The target was a bacterial protein containing a polymerase nucleotidyl transferase domain. Its site spanned helices, strands and loops, and presented an acidic cluster, a basic stretch and exposed hydrophobic side chains.

Target sequence: MPAIESIVAALHPQKIILFGSYACGNPTPDSDVDLLIIMETTDPPTERFMKVARLLRPRLFPVDIVVYTPQEIEEALKHNNAFIREICTRGITLYERS

Starting antibody Fv: VH: QVQLKESGPGLVAPSQSLSITCTVSGFSRSIRLINWVRQPPGKGLEWLGMILRTGNTSYNSALKSRLSISKDNSKSQVFLKMNSLHTDDTARYYCARQNSLGFNYWGQGTTLTVSS VL: DIQMTQSPASLSASVGETVTITCRASGNIEDDLAWYQQKQGKSPQLLVYYADNLEDGVPSRFSGSGSGTQYSLKINSLQPEDFGSYYCQHTYSLPLTFGGGTKLEIK

Structure prediction before any mutation:
């Protein structure tokens, strides 16, 4: 939760979704915490990853970070992207802008 | 658990192209945070590039015009391609997985020799 | 791009000694620094992440320290199995640059 507050304060996302094994309730000791962050940005995807990674210091657990814009999410759902659909239907929303 | 193994051609002539495959096991469905690193004989480590879960890539700026990284999740494979080989590209090539802070899993590496 | 300057390039020491390897970044990397050990003929292995956190299984005689642009790896009570090469790497920004390495030889 403190990590989520840092991301929200610095990046002002529309939504943060937990997915993967932690969202399904079956994590192992080797599992990453998988986060989807939905935010407006003009950055390339690799820079988006680096920016969020810098906000998660010190990192006390392994994470995997995926950052999409709202438009990119809309396009992925429009084209039935299985990865994005699974996150949006089975993921746990940790933060959503009101 | 997590294992990575590189395979490549071993010996290639100058001006030709290289393709090295990293086979990843012990991960879930999607390949993520795979980096390529090379090491010329007797020299240090040089980061070549990375591929994210999304398929997006970033490259070493000095080499980016010659490099391409891609993946096939269904085969659990990541590919490094390099064009216009020089003898200076002779090195051991590694794939490594990052856990957000460091490269915690490395393959054994595969040697490429570029020689006429 | 951030460059990493590692020193010394080579180092000889006896078993039981304490050695320190240093790494300087050309810009502030905010503790996003890793250390790797590479034994002769082997792949690198992660020793330290986030400047001062030991990877699981790394002996406590290894320690990382530093901040900003200056970082160090210290090996207390050097053992025969510590022979090899050591590399720092920043993970602050792309590209993820390595230092030039330090070859540690046991007298």
């Amino acid at each position: 939760m403190p990590a989520i507050e840092s991301i929200v304060a610095a990046l002002h996302p529309q939504k943060i979704i937990l997915f993967g094994s932690y969202a399904c309730g079956n994590p192992t000791p080797d599992s990453d915490v998988d986060l989807l962050i939905i935010m407006e940005t003009t950055d390339p995807p690799t820079e988006r990853f680096m920016k969020v990674a810098r906000l998660l210091r010190p990192r006390l657990f392994p994470v995997d970070i995926v950052v999409y814009t709202p438009q990119e999410i809309e396009e992925a759902l429009k084209h039935n992207n299985a990865f994005i659909r699974e996150i949006c239907t089975r993921g746990i929303t940790l933060y959503e802008r009101s | 658990q997590v294992q990575l193994k590189e395979s490549g051609p071993g010996l290639v002539a100058p001006s030709q192209s290289l393709s090295i495959t990293c086979t990843v096991s012990g991960f879930s469905r999607s390949i993520r945070l795979i980096n390529w690193v090379r090491q010329p004989p007797g020299k240090g480590l040089e980061w070549l590039g990375m591929i994210l879960r999304t398929g997006n890539t970033s490259y070493n700026s000095a080499l980016k015009s010659r490099l391409s990284i891609s993946k096939d999740n269904s085969k659990s494979q990541v590919f490094l391609k390099m064009n216009s080989l020089h003898t200076d590209d002779t090195a051991r090539y590694y794939c490594a997985r990052q856990n957000s802070l460091g490269f915690n899993y490395w393959g054994q590496g595969t040697t490429l020799t570029v020689s006429s | 791009d951030i460059q990493m300057t590692q020193s010394p390039a080579s180092l000889s020491a006896s078993v039981g000694e304490t050695v320190t390897i240093t790494c300087r970044a050309s810009g502030n990397i905010e503790d996003d620094l890793a250390w790797y050990q590479q034994k002769q003929g082997k792949s690198p292995q992660l020793l330290v992440y986030y400047a001062d956190n030991l990877e699981d299984g790394v002996p406590s005689r290894f320690s990382g320290s530093g901040s900003g642009t200056q970082y160090s790896l210290k090996i207390n009570s050097l053992q025969p199995e510590d022979f090899g090469s050591y590399y720092c790497q920043h993970t602050y920004s792309l590209p993820l640059t390595f230092g030039g390495g330090t070859k540690l030889e046991i007298k």

Numbering runs sequentially along each chain. Antibody residues carry the label VH or VL, and unlabelled residues belong to the target. All structures and binding effects described here were computed, not measured.

At the outset, VH arginines formed salt bridges with target D32, D34, D64 and E86, while VL carboxylates paired with target R57 and R59. Leucines from both chains lay against the helical patch of P45, T46, F49 and M50. Each design was built on the baseline, the best sequence up to that point, and compared with it.

## VH R32N + VH S100E

This pair of swaps was predicted to diminish binding. In CDR-H1, VH R32 had formed salt bridges with target D32 and D64, whereas asparagine offered just a hydrogen bond to D64. VH E100 leaned against R59 and V63 without forming an ion pair. Removing a cation from the acidic cluster was a plausible cost, though the swaps were not separated.

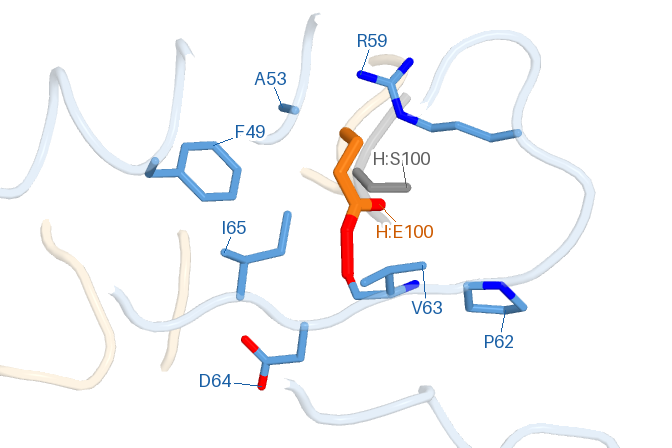
VH S100E near target R59, P62 and V63, with the old side chain gray, the new one orange and target residues blue. Only one of the repeated predictions is pictured each time, with dashes for its possible hydrogen bonds; the discussion ignores those that don't recur across predictions.

## VH R29F

On its own, VH R29F was expected to help. This CDR-H1 position gave up a salt bridge to target E86 and instead laid a ring against F83 and E86. Nearby, VH S30 also reached F83. Covering the helix surface probably repaid more than the ion pair had, since exposed salt bridges compete with water. This design became the baseline.

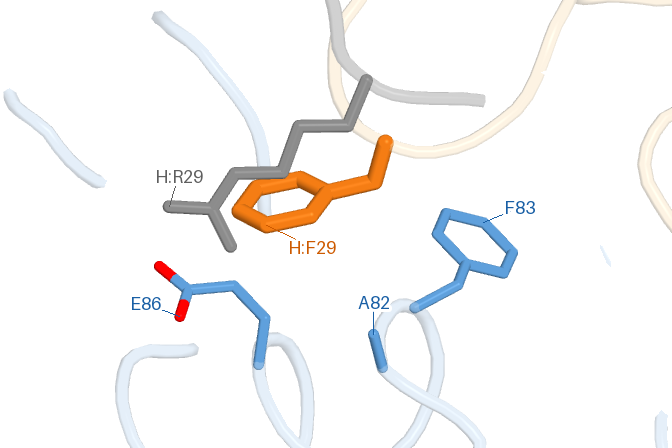
VH R29F beside target A82, F83 and E86, with the old binder overlaid on the new pose.

## VH L33P + VH L101V

These swaps were computed to be strongly unfavorable. VH P33 still met target F49, but the shorter VH V101 lost the leucine's hold on F61 and P62. The antibody settled differently, and CDR-H3 lost hydrogen bonds to target D32 and the F61 backbone. Either proline's backbone constraint or valine's reduced reach could have been responsible.

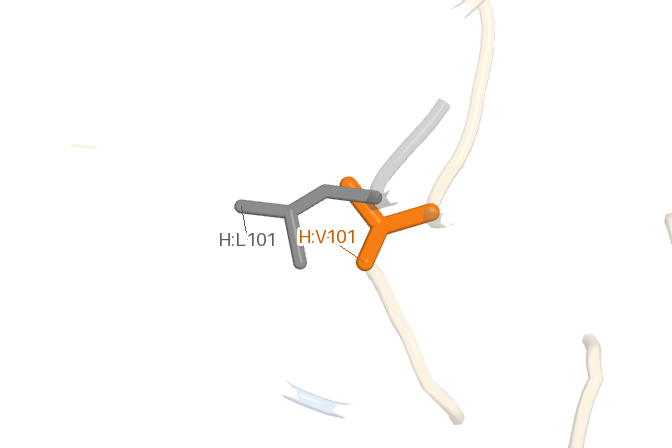
VH L101V with the old binder overlaid on the new pose and no target residue close enough to draw.

## VL Y49G

The framework swap VL Y49G was expected to hurt. The tyrosine had only grazed target L60, and glycine made no lasting contact. So small a direct loss hardly explained the result. However, VH N99 and VH S100 lost hydrogen bonds to target D32 and the F61 backbone, suggesting that the ring helped support CDR-H3.

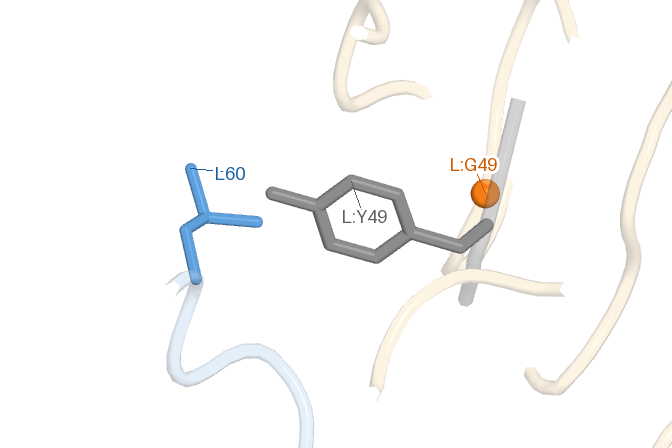
VL Y49G next to target L60.

## VH F29L + VL Y92D

Together, VH F29L and VL Y92D were predicted to diminish binding sharply. Leucine failed to maintain the ring's contacts with target F83 and E86. In CDR-L3, aspartate kept the backbone hydrogen bond to R54 and added a salt bridge to R57, but surrendered the tyrosine's packing against R54. The new ion pair apparently could not offset the loss of both aromatic surfaces.

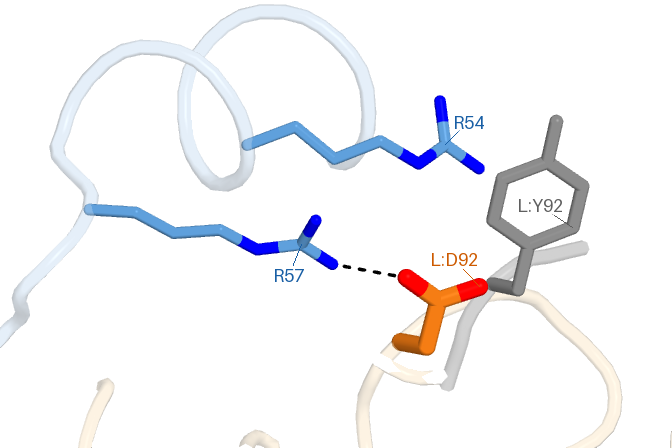
VL Y92D with target R54 and R57.

## VL Y50R + VL Y92Q

This design was computed to be unfavorable. In CDR-L2, VL Y50 had rested against target R57. Arginine preserved that contact and reached L60, but brought its positive charge close to that of R57. VL Q92 retained the backbone hydrogen bond to R54 without the tyrosine's packing. Repulsion and lost aromatic contact were both reasonable explanations.

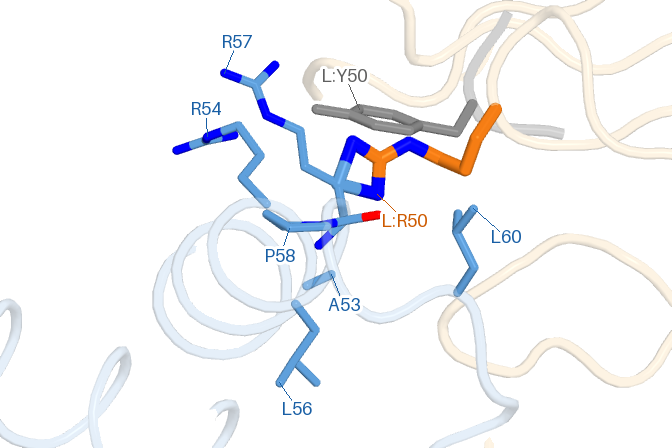
VL Y50R among target residues including R57, P58 and L60.

## VH S30V

VH S30V was predicted to leave binding essentially unchanged. Serine and valine both lay against target F83, so extra hydrophobicity at this CDR-H1 position seemed to add little. New contacts elsewhere with F49 and M50 brought no clear benefit, and the baseline kept its serine.

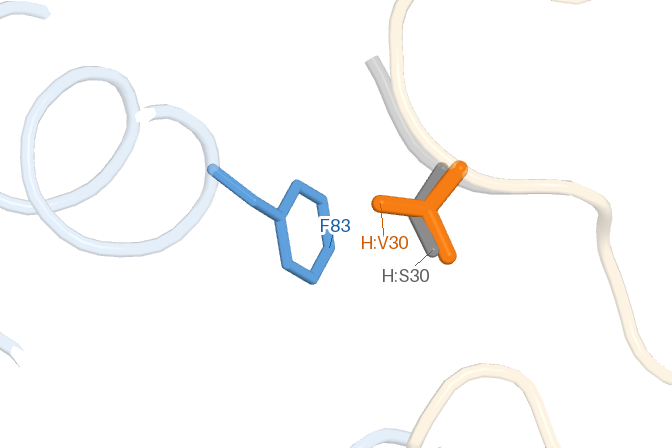
VH S30V beside target F83.

## VH F29E + VL L94S

Combining VH F29E with VL L94S was expected to hurt. Glutamate abandoned target F83 and E86 and sat near D34, where like charges would repel. In CDR-L3, serine made a backbone hydrogen bond to E47 but lost the leucine's contacts with T46 and M50. Both swaps removed nonpolar packing, which probably contributed.

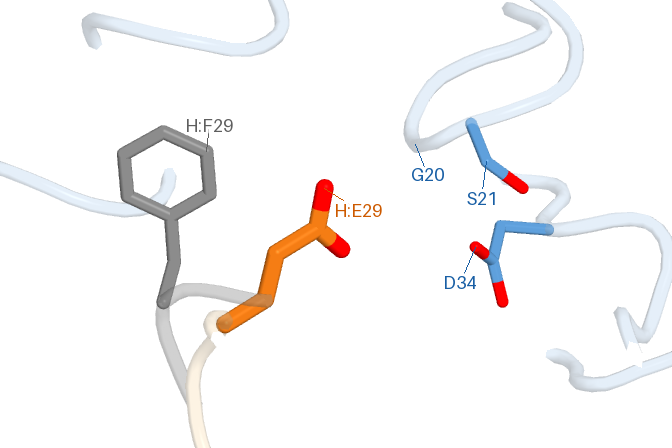
VH F29E near target G20, S21 and D34, with the old binder overlaid on the new pose.

## VH N56L + VL Y50N

A large unfavorable effect was computed for this pair. In CDR-H2, leucine touched target P45 just as asparagine had. VL N50 only skimmed R57, against which the tyrosine had packed. An aromatic face suits an arginine side chain, so its removal was the more visible loss, although the contacts did not fully explain the size of the effect.

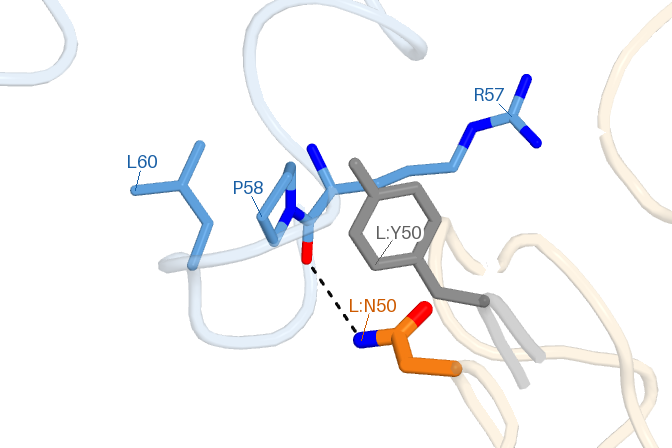
VL Y50N near target R57, P58 and L60.

## VH R32K + VH N56G

These swaps were predicted to boost binding. VH R32 had been bridging target D32, D34 and D64; lysine kept the first two partners and lay against the third. VH G56 merely brushed P45 and T46. Across the interface, VL D32 gained a salt bridge to R59, and VL Y50 moved from R57 to R59, joined by VH L101. The benefit may have come from this resettling, and neither swap could be credited alone. Both entered the baseline.

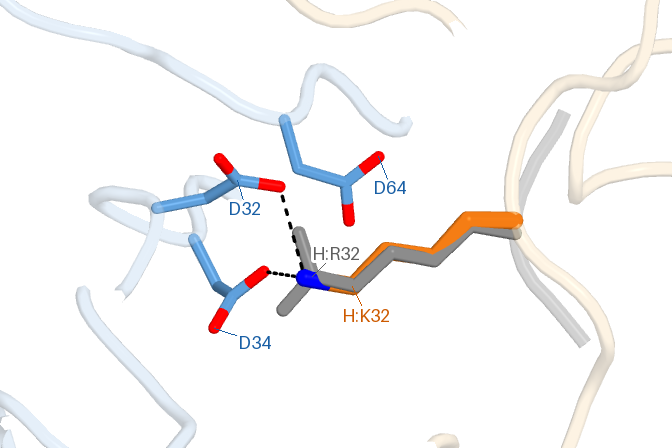
VH R32K with target D32, D34 and D64.

## VH S30P + VH L101E

Binding was predicted to diminish with VH S30P + VH L101E. Proline pressed more closely on target F83, but neighboring VH F29 lost A82 and E86. VH E101 retained only P62 of the R59, F61 and P62 surface that leucine had covered. Despite its positive charge, this loop seemed to suit a nonpolar partner here, though proline may also have disturbed CDR-H1.

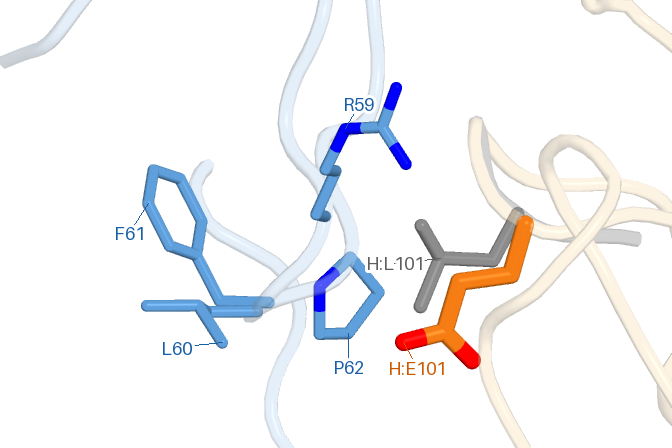
VH L101E alongside target R59, L60, F61 and P62.

## VH S100V + VL D32Q

This combination was computed to be unfavorable. VH S100 had hydrogen-bonded to the backbone of target F61 and V63. Valine kept the main-chain bond to V63 and replaced the hydroxyl's bonds with packing against A53, L56 and I65. In CDR-L1, VL Q32 lost the aspartate's salt bridges to R57 and R59 and rested against R54. The missing charge was a likely cost, while valine's share remained unclear.

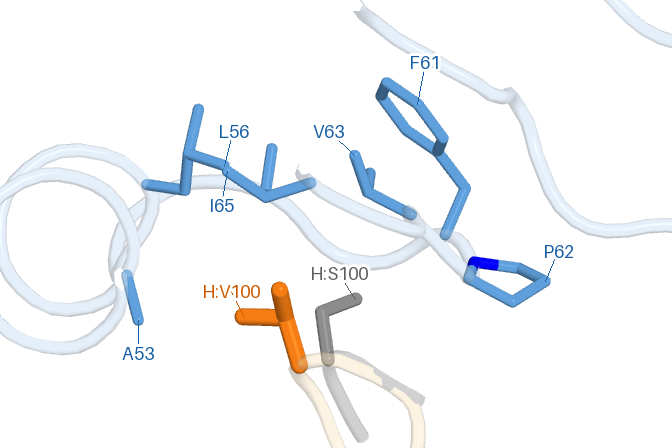
VH S100V among target A53, L56, F61, P62, V63 and I65.

## VL D32T

The single swap VL D32T was expected to hurt. Where aspartate had paired with target R57 and R59, threonine made only glancing contact with R57. VH L101 also lost R59, and VH S100 its bond to the F61 backbone. The carboxylate therefore appeared to anchor the basic loop, perhaps holding it in place for CDR-H3.

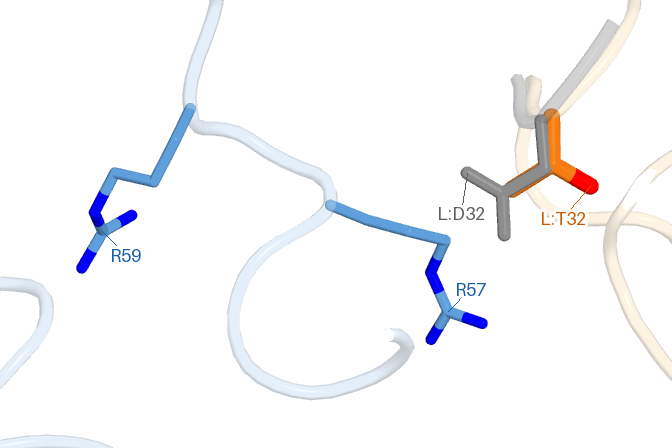
VL D32T facing target R57 and R59.

## VH F29W + VH K32P

VH F29W + VH K32P was predicted to diminish binding. Tryptophan covered the same target residues as phenylalanine: A82, F83 and E86. Proline, by contrast, lost the lysine's salt bridges to target D32 and D34 and its contact with D64. This pointed toward the missing cation, without establishing that the larger ring was harmless.

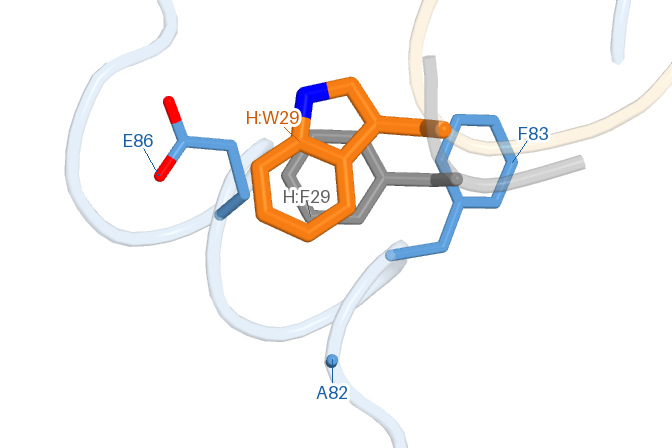
VH F29W against target A82, F83 and E86.

## VH S30T + VL L96Y

This design was expected to help. Threonine turned serine's marginal contact with target F83 into packing. In CDR-L3, tyrosine just reached F49 and M50, where leucine had made no consistent contact. Both may have filled small gaps, but because valine at VH 30 had also touched F83 without benefit, that contact alone was an incomplete explanation. Both swaps joined the baseline.

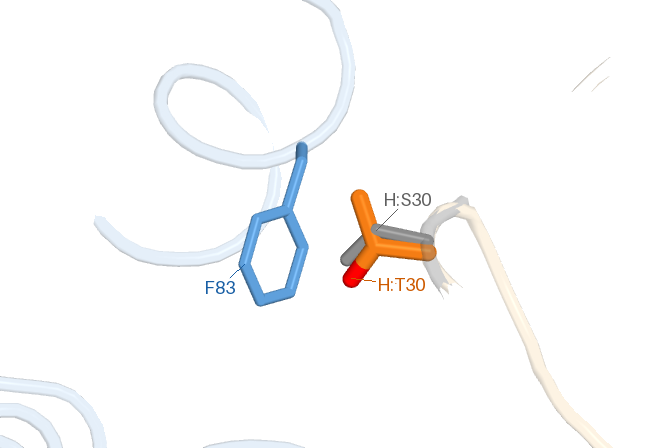
VH S30T beside target F83.

## VH S100L + VL L94W

These swaps were computed to be roughly neutral. VH L100 traded the hydroxyl's hydrogen bonds for packing against target A53, L56 and R59, keeping the main-chain bond to V63. VL W94 extended beyond M50 to T46 and F49 and hydrogen-bonded to the T46 backbone. The added packing may simply have balanced the lost polar bonds, and the baseline stood.

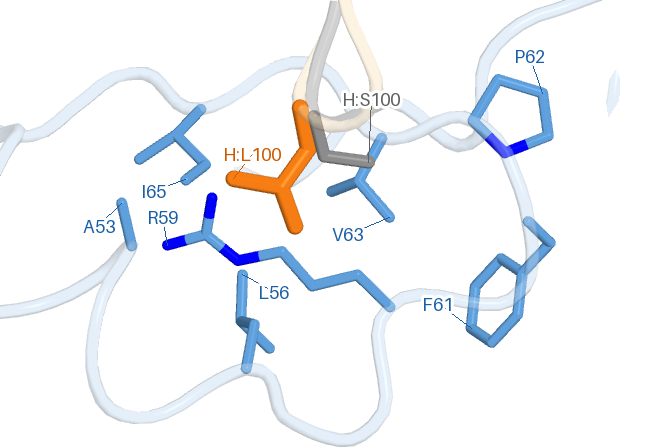
VH S100L among target residues including A53, L56, R59 and V63.

## What the target asked of a binder

The best design carried VH R29F + VH S30T + VH R32K + VH N56G + VL L96Y. It was predicted to boost binding greatly over the start, and its interface was modelled with confidence.

Final sequence: VH: QVQLKESGPGLVAPSQSLSITCTVSGFSFTIKLINWVRQPPGKGLEWLGMILRTGGTSYNSALKSRLSISKDNSKSQVFLKMNSLHTDDTARYYCARQNSLGFNYWGQGTTLTVSS VL: DIQMTQSPASLSASVGETVTITCRASGNIEDDLAWYQQKQGKSPQLLVYYADNLEDGVPSRFSGSGSGTQYSLKINSLQPEDFGSYYCQHTYSLPYTFGGGTKLEIK

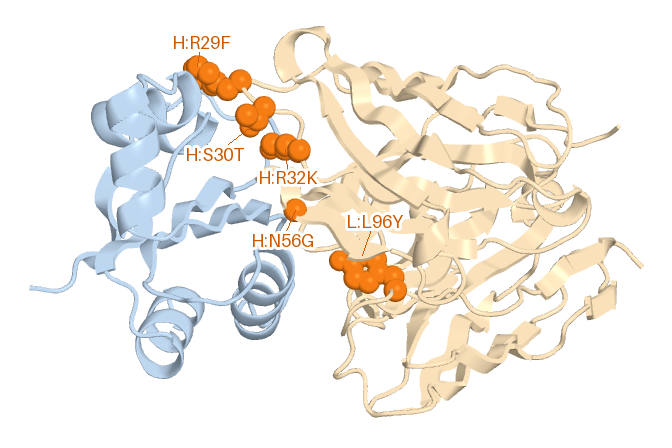
The final complex, with the target pale blue, the binder pale orange and side chains that differ from the start as orange spheres.

The predictions favored complementary charges on both sides of the site. VH K32 and VH R53 met the acidic cluster of target D32, D34 and D64, while VL E30 and VL D32 served the basic loop at R57 and R59. Between these regions, VH S100 hydrogen-bonded to the target backbone, although leucine there was tolerated alongside VL W94.

Elsewhere, the predictions favored nonpolar cover: phenylalanine at VH 29 over target A82, F83 and E86, leucine at VH 101 over R59, F61 and P62, and tyrosine at VL 50 against P58 and R59. VH L33, VH L52 and VL L94 occupied the patch around F49 and M50. Threonine at VH 30, glycine at VH 56 and tyrosine at VL 96 suited the margins, each supported only as part of a pair.

The clearest changes to avoid were neutralizing VL D32 and stripping away the ring of VL Y49. Paired swaps also argued, less directly, against removing the cation at VH 32, replacing the tyrosines at VL 50 and VL 92, shortening or charging VH L101, introducing proline into CDR-H1, or placing a like charge beside either charged region.